Student: The target is Golgi-associated plant pathogenesis-related protein 1, from birds (Aves), and the binder is a nanobody; each chain is numbered sequentially.
Target sequence: ASKQFAEEVLKAHNDYRKKHGVPPLKLCKKLNRGAQQYAEELATTRVLKHSSESANGKCGENLAWASYDQPGKDVADRWYSEIKNYSFQNPGFSSGTGHFTAMVWKNTKKMGVGKASASDGSTFVVARYDPAGNVVNPGYYEENVLPPRK
Starting nanobody, our first reference: QVQLVESGGGLVQAGGSLRLSCAASGRTDSIYAIGWFRQAPGKERESVAAISFINDRTHYADSVKGRFTISRDNSKNTVYLQMNSLKPEDTAVYYCAAELIGGYGPGGYAAYWGQGTQVTVSS

Backbone model:
């Protein structure tokens, strides 16, 4: 992804993280390269699934597909919108919340961003996070997914 | 699951207009955007226009800007593609696709797809 696109995605993440009282993320070159490579793979296969690196816990990962070139803020807003499904009174994993919780995971420190276009004009965006969030062990969601501040 | 039904295709002379509809049903609360693609015989499909359900932002391919307008109804489960100043090169099967917030459709595809509606523009 372009430097400008990655910075747009980072800024939007950090604006949301500030609302939740958690420290900002920083871009990481290694995570950017990995995210870009995976975005290119997704654009070739057009099958939207998490990478083996994510499945093995080596990093956290958010994915997005759209039929058009996606602005970085729109991608972040789309992932964050899953907050509407999240219960702060019953913290934990639930379907349709994982993009939001990954974005605001307190202990995540670094992110990387990749974007690739498919030949039909659609785009795939990959964000990666280190340390990985969405750890389902007891206590982790309470500690890492804080409610928005005033 | 999401089901999509396209309608409004047909035969029209160059310079004419058509209005396509895409009616969504099922788990429509999972939809991030609805987009239109088209595929002419012997060509790859291409994106045409899309509208975001999050912020109502619209997007258009360069080849249709100024001629096509995408919109949605008050229920927000039906999306329209108004196609004006039609040209023979607009002839294609038009498909709508529901782009999900989570990004997963059946079989790992990124979207749910309609069956398509034929648009034919005679010269």
């Amino acid at each position: 992804a372009s430097k400008q696109f990655a910075e747009e995605v980072l800024k939007a993440h950090n604006d949301y993280r500030k609302k939740h009282g958690v420290p900002p993320l920083k871009l990481c070159k290694k995570l950017n390269r990995g995210a870009q490579q995976y975005a290119e793979e997704l654009a070739t296969t057009r099958v939207l699934k998490h990478s083996s690196e994510s499945a093995n816990g080596k990093c956290g990962e958010n994915l997005a597909w759209a039929s058009y070139d996606q602005p970085g803020k729109d991608v972040a807003d789309r992932w964050y919108s899953e907050i509407k499904n999240y219960s702060f009174q019953n913290p934990g994993f639930s379907s349709g919340t994982g993009h939001f919780t990954a974005m605001v995971w307190k202990n995540t420190k670094k992110m990387g961003v990749g974007k690739a276009s498919a030949s039909d004009g659609s785009t795939f965006v990959v964000a990666r996070y280190d340390p990985a969030g969405n750890v389902v062990n007891p206590g982790y969601y309470e500690e890492n997914v804080l409610p928005p501040r005033k | 699951q999401v089901q999509l039904v396209e309608s409004g295709g047909g035969l029209v002379q160059a310079g004419g207009s058509l209005r396509l509809s895409c009616a969504a049903s099922g788990r429509t609360d999972s939809i991030y955007a609805i987009g239109w693609f088209r595929q002419a015989p012997g060509k790859e499909r291409e994106s045409v226009a899309a509208i975001s359900f999050i912020n109502d932002r619209t997007h258009y391919a360069d080849s249709v800007k100024g001629r096509f307008t995408i919109s949605r109804d008050n229920s927000k489960n039906t999306v329209y593609l108004q196609m004006n100043s039609l040209k023979p090169e607009d002839t294609a099967v038009y498909y709508c696709a529901a782009e999900l917030i989570g990004g997963y459709g059946p079989g790992g595809y990124a979207a749910y797809w309609g069956q398509g509606t034929q648009v034919t523009v005679s010269s």

Tutor: Keep in mind that every structure and binding effect here comes from computation, not from measurement.

Student: The first step is p.Glu99Phe, in CDR3. What is Glu99 doing before the change?

Tutor: The binder's Glu99 lies against the target's Trp65, Ala66 and Ser67, and its side chain hydrogen-bonds to Ser67, including that residue's backbone. With Phe there, predicted affinity decreases sharply, so the reference stays as it is. The model finds no reliable placement for the variant, so new contacts can't be read. Size is a possible reason: an aromatic ring is much bulkier than the Glu side chain.

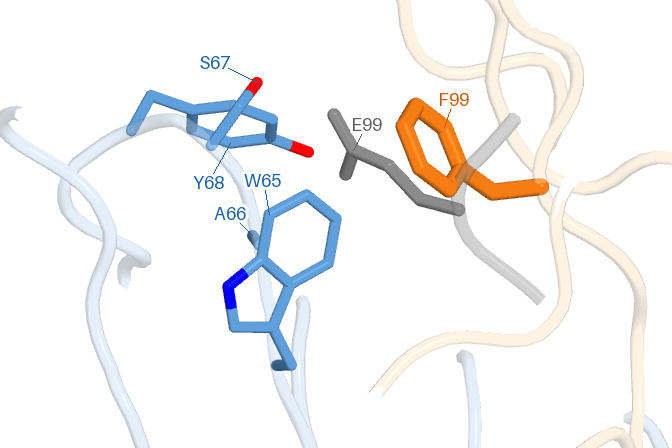
Close-up of p.Glu99Phe, with the old side chain in gray, the new one in orange and the target's Trp65, Ala66, Ser67 and Tyr68 in blue. These views use one predicted model apiece and draw its polar contacts as dashes; the description keeps to bonds found in a majority of the models.

Student: What about a smaller change at the same place, p.Glu99Asp? The reference still has Glu99 with its Trp65, Ala66 and Ser67 contacts.

Tutor: Predicted affinity is essentially unchanged, and the reference is kept. Asp99 touches the same three target residues and keeps both hydrogen bonds to Ser67. That is plausible for a side chain with the same charge and only slightly less length.

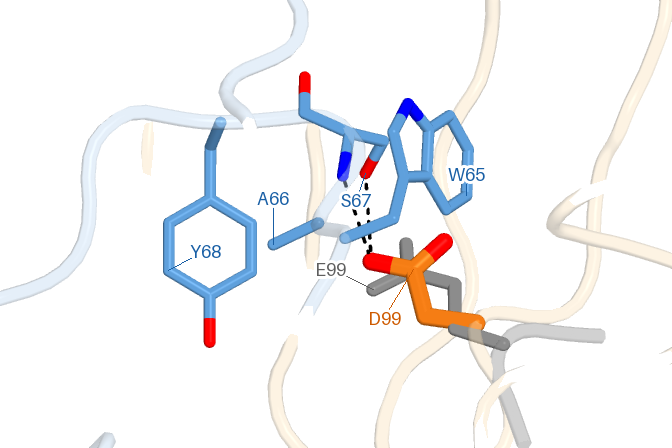
Close-up of p.Glu99Asp, with the target's Trp65, Ala66, Ser67 and Tyr68.

Student: Next is p.Tyr32Arg, in CDR1. What does Tyr32 contribute?

Tutor: It hydrogen-bonds to the target's Tyr68 and rests against the target's Arg78. Replacing it with Arg means predicted affinity decreases, and the mutation is dropped. No dependable pose comes out, so the fate of those contacts is unknown. Charge offers a likely explanation: a positive side chain is being brought to a spot beside the target's own positive Arg78.

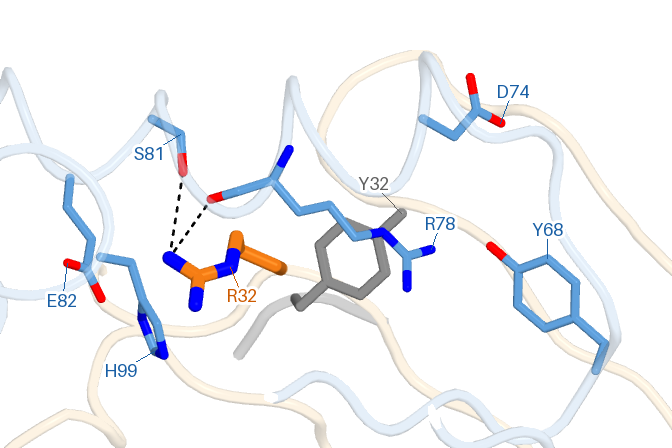
Close-up of p.Tyr32Arg, with the target's Tyr68, Asp74, Arg78, Ser81, Glu82 and His99.

Student: Then p.Arg57Ile, in CDR2. Does Arg57 have a charged partner?

Tutor: Yes, it forms a salt bridge with the target's Asp74. Once Ile replaces it, predicted affinity decreases by a large margin, and Arg57 stays in the reference. The variant's position at the interface is too uncertain to describe. Still, Ile has no charge to offer Asp74, which probably accounts for much of the loss.

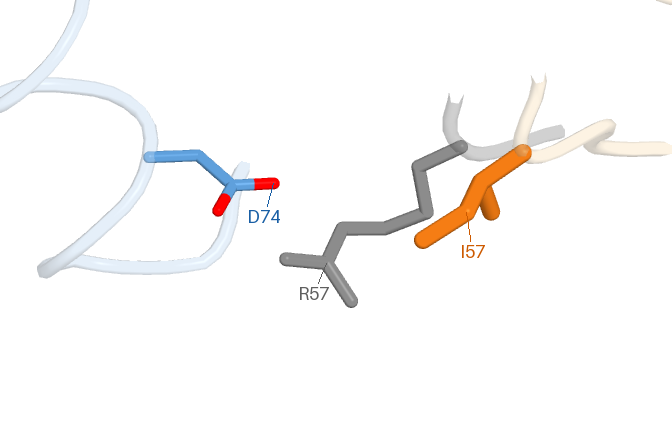
Close-up of p.Arg57Ile, with the target's Asp74.

Student: Now a glycine in CDR3: p.Gly103Ile. Is there much contact to lose?

Tutor: Very little; Gly103 only grazes the target's Leu48. Even so, there is a steep drop: predicted affinity decreases far below the reference, which is retained. The model gives no trustworthy arrangement for Ile103. It may be that this tight spot has little room for a bulky side chain where there was none.

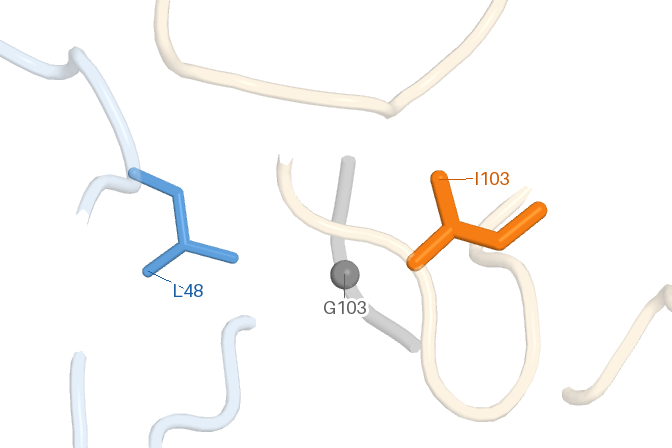
Close-up of p.Gly103Ile, laid onto the earlier design's pose, with the target's Leu48.

Student: The next step is p.Ala110Phe, near the end of CDR3. Ala110 sits against the target's Trp65, so might a ring stack there?

Tutor: The prediction doesn't favor it. Predicted affinity decreases greatly, and the reference keeps Ala110. Without a confident placement, we can't say whether Phe110 meets Trp65 at all. Its size is the simplest suspect, since Phe is far larger than Ala.

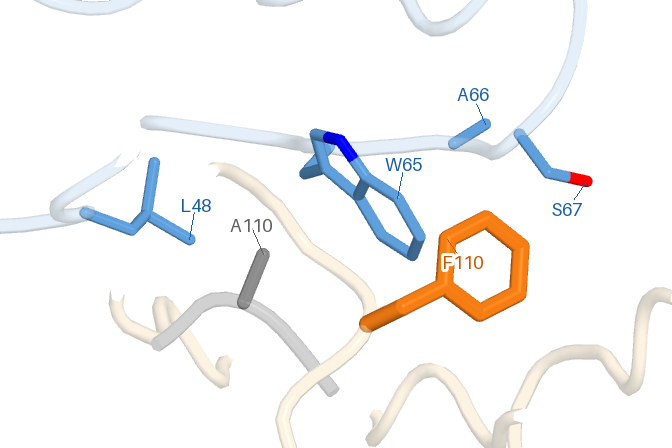
Close-up of p.Ala110Phe, laid onto the earlier design's pose, with the target's Leu48, Trp65, Ala66 and Ser67.

Student: Back to position 99 with p.Glu99Ile. This would give up the acid that hydrogen-bonds to Ser67 and put an aliphatic side chain near Trp65 and Ala66.

Tutor: Here predicted affinity increases, and the design with Ile99 becomes the new reference. Ile99 keeps its contact with Trp65 and Ala66 but loses Ser67, hydrogen bonds included. Elsewhere, the backbone of the binder's Ile101 gains a hydrogen bond to the target's Arg78. A nonpolar side chain probably suits Trp65 and Ala66 well, enough to outweigh the lost polar contacts.

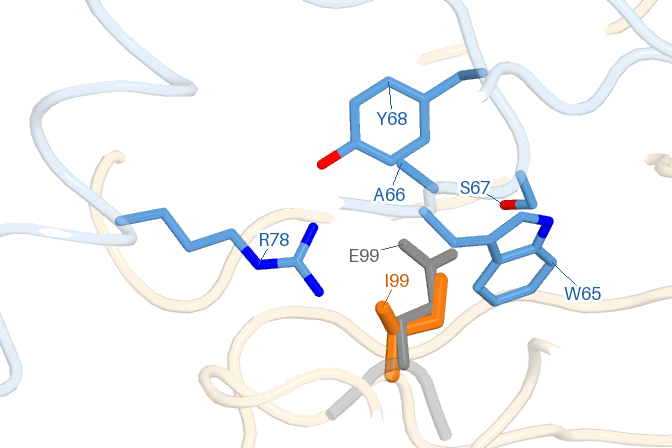
Close-up of p.Glu99Ile, with the target's Trp65, Ala66, Ser67, Tyr68 and Arg78.

Student: With Ile99 in place, the next mutation is p.Ala97Val, also in CDR3. Does Ala97 reach the target?

Tutor: Not in any steady way. Yet predicted affinity increases again, and Val97 joins Ile99 in the reference. The new side chain just brushes the target's Trp65. A little more nonpolar surface near that ring may help, though so light a contact doesn't fully explain the gain.

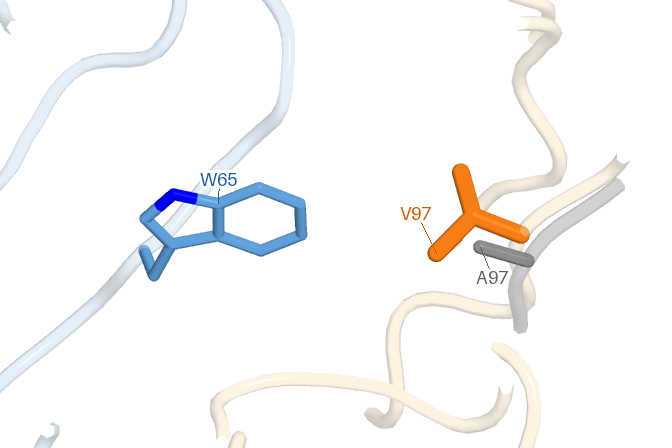
Close-up of p.Ala97Val, with the target's Trp65.

Student: Position 103 comes up again, as p.Gly103Leu. In this reference Gly103 skims both Leu48 and Arg78 of the target. Could Leu do more?

Tutor: It does touch more, but predicted affinity decreases, so Gly103 remains. Leu103 rests firmly against Leu48, and the binder's Tyr32 gains a hydrogen bond to the target's Tyr68. Meanwhile the binder's Tyr104 loses one to the target's His50. Added bulk at 103 may cost more than the nonpolar contact returns.

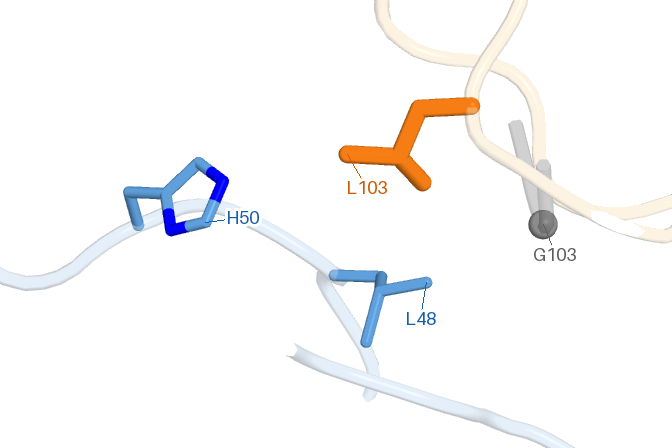
Close-up of p.Gly103Leu, with the old binder laid onto the new pose and the target's Leu48 and His50.

Student: What happens with p.Leu100Gly in CDR3? Leu100's listed contact is a hydrogen bond from its backbone to the target's Arg78.

Tutor: Predicted affinity decreases, and the reference keeps Leu100. Gly100 still makes that same backbone hydrogen bond, so the contacts don't explain the loss. All we can say is that removing the Leu side chain is unfavorable in the prediction.

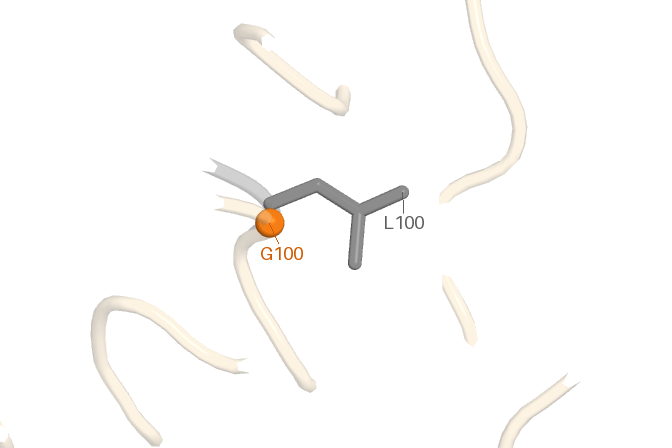
Close-up of p.Leu100Gly, with no target residue close enough to be drawn.

Student: Next is p.Ala33Thr, in CDR1. Ala33 is just within reach of the target's Tyr68.

Tutor: This one falls a long way: predicted affinity decreases strongly, and the mutation is not carried forward. Thr33 settles against Tyr68 more fully than Ala33 did, but Ile101's backbone hydrogen bond to Arg78 disappears. The larger, more polar side chain may disturb the fit nearby, so closer contact at one residue isn't a gain overall.

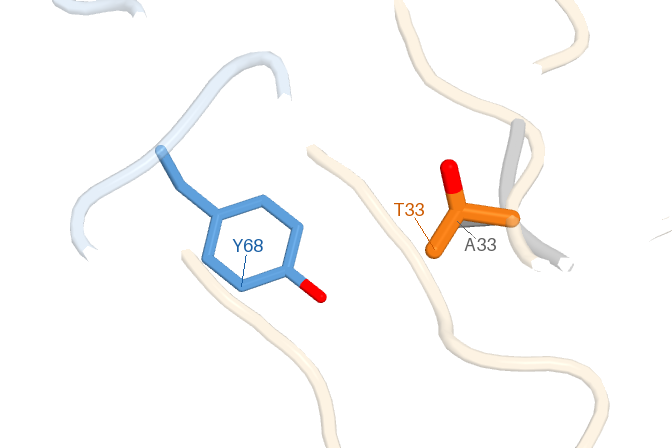
Close-up of p.Ala33Thr, with the target's Tyr68.

Student: Position 57 returns with p.Arg57Ala. The salt bridge to Asp74 is still there in the reference, so is a small side chain tolerated?

Tutor: No; predicted affinity decreases heavily, and Arg57 is kept. Ala57 has no lasting contact with the target, the whole binding pose shifts, and Ile101's backbone hydrogen bond to Arg78 is lost. As with Ile, the missing positive charge opposite Asp74 is the likeliest cause.

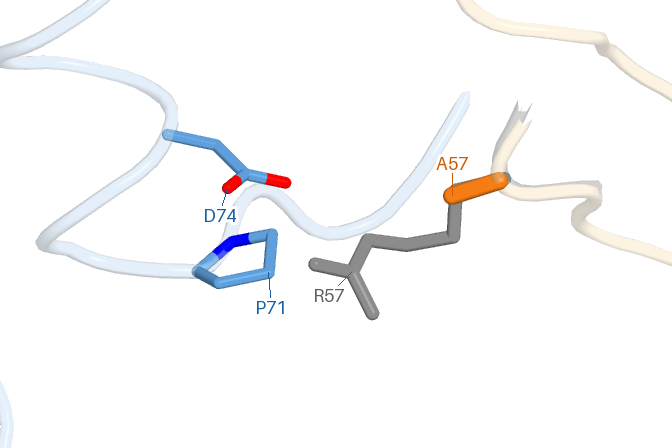
Close-up of p.Arg57Ala, with the target's Pro71 and Asp74.

Student: Does p.Tyr32Arg fare differently now that the reference carries Ile99 and Val97? Tyr32 currently lies against Arg78, without the hydrogen bond to Tyr68.

Tutor: The new background doesn't rescue it. Predicted affinity decreases, this time by a wide margin, and Tyr32 stays. Once more the model cannot place the variant with confidence. Like charges at Arg32 and the target's Arg78 remain a reasonable explanation.

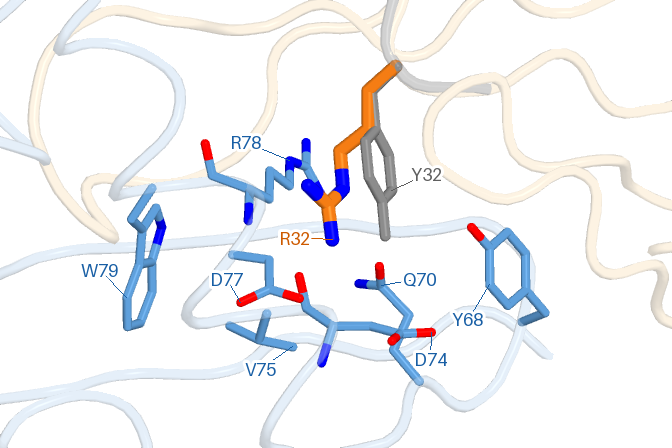
Close-up of p.Tyr32Arg, laid onto the earlier design's pose, with the target's Tyr68, Gln70, Asp74, Val75, Asp77, Arg78 and Trp79.

Student: Then p.Tyr32Val removes the ring without adding a charge. Can Val do Tyr32's job against Arg78?

Tutor: Only in part. Predicted affinity decreases, and the reference is unchanged. Val32 still touches Arg78, the binder's Ile54 now leans on Arg78 too, and Ile101 reaches the target's Glu82. Those extra contacts don't make up the difference, perhaps because Val is smaller and lacks Tyr's aromatic ring.

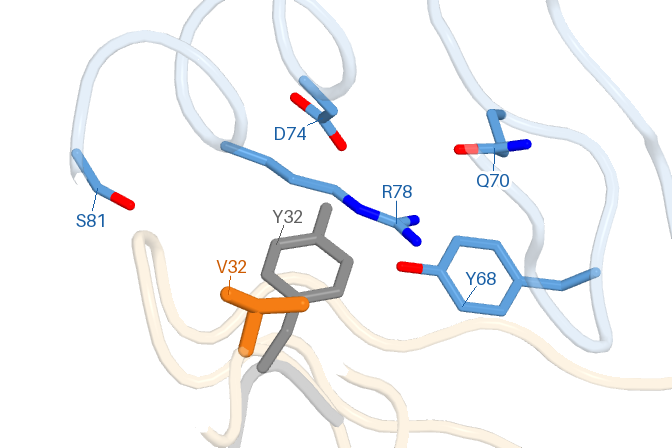
Close-up of p.Tyr32Val, with the target's Tyr68, Gln70, Asp74, Arg78 and Ser81.

Student: The next step is p.Gly108Asp, late in CDR3. Gly108 pairs with the target's Leu48, backbone to backbone. Wouldn't a charged side chain put that at risk?

Tutor: That pairing is indeed lost, yet predicted affinity increases by a large amount, and Asp108 enters the reference. Asp108 itself has no steady contact with the target. Its neighbor Tyr109 now lies against the target's Trp65 and Phe124 and hydrogen-bonds to Asp120, while Tyr104 loses its hydrogen bond to His50. The benefit therefore seems to be indirect, coming through Tyr109, whose aromatic ring suits Trp65 and Phe124.

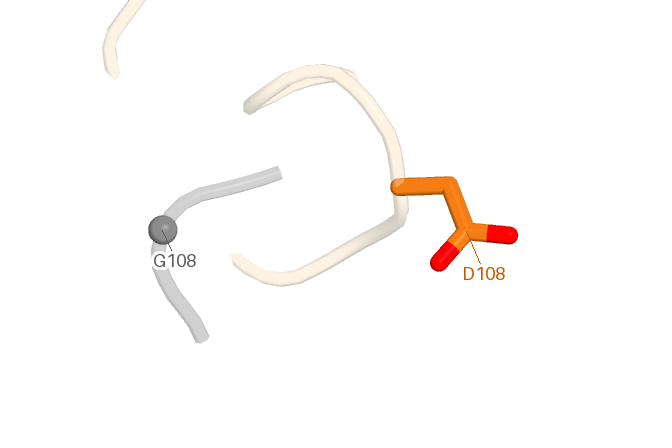
Close-up of p.Gly108Asp, with the old binder laid onto the new pose and no target residue close enough to be drawn.

Student: So which design finishes on top?

Tutor: The one carrying p.Glu99Ile, p.Ala97Val and p.Gly108Asp together. Its predicted affinity is far above the starting nanobody's, and its modelled interface is confident.
Final nanobody: QVQLVESGGGLVQAGGSLRLSCAASGRTDSIYAIGWFRQAPGKERESVAAISFINDRTHYADSVKGRFTISRDNSKNTVYLQMNSLKPEDTAVYYCVAILIGGYGPGDYAAYWGQGTQVTVSS

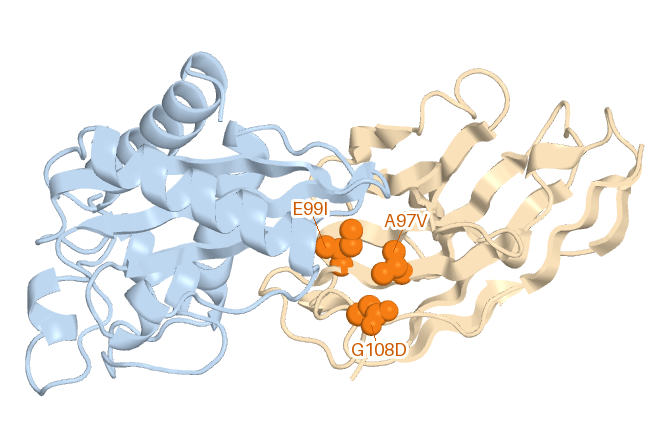
The whole final complex, with the target in pale blue, the binder in pale orange and the side chains that differ from the start as orange spheres.

Student: What does this target want from a binder, then?

Tutor: The predictions favor a nonpolar CDR3 surface against the target's Trp65 and Ala66. At 99, Ile does better than Glu or Asp, while Phe does badly, so nonpolar character helps but an aromatic ring there does not. Val at 97 adds to this, and Tyr109 covers Trp65 and Phe124 while hydrogen-bonding to Asp120. Asp at 108 goes with that arrangement, though why it does is less certain.

Student: And the charged and crowded places?

Tutor: Position 57 needs a positive side chain facing Asp74, since both Ile and Ala cost a great deal. Position 32 favors Tyr beside Arg78: Val is weaker in the prediction, and Arg fails in both backgrounds. Avoid bulk at 103, where Ile and Leu both lose to Gly. Small Ala is also favored at 33 and 110, though only Thr and Phe, respectively, were tried there. Keep Leu at 100 rather than Gly, even though the contacts don't show why. Above all, don't judge a mutation by its own new contacts alone: Leu103 and Thr33 gain contact and lose predicted affinity, while Asp108 touches nothing steadily and comes with the largest gain.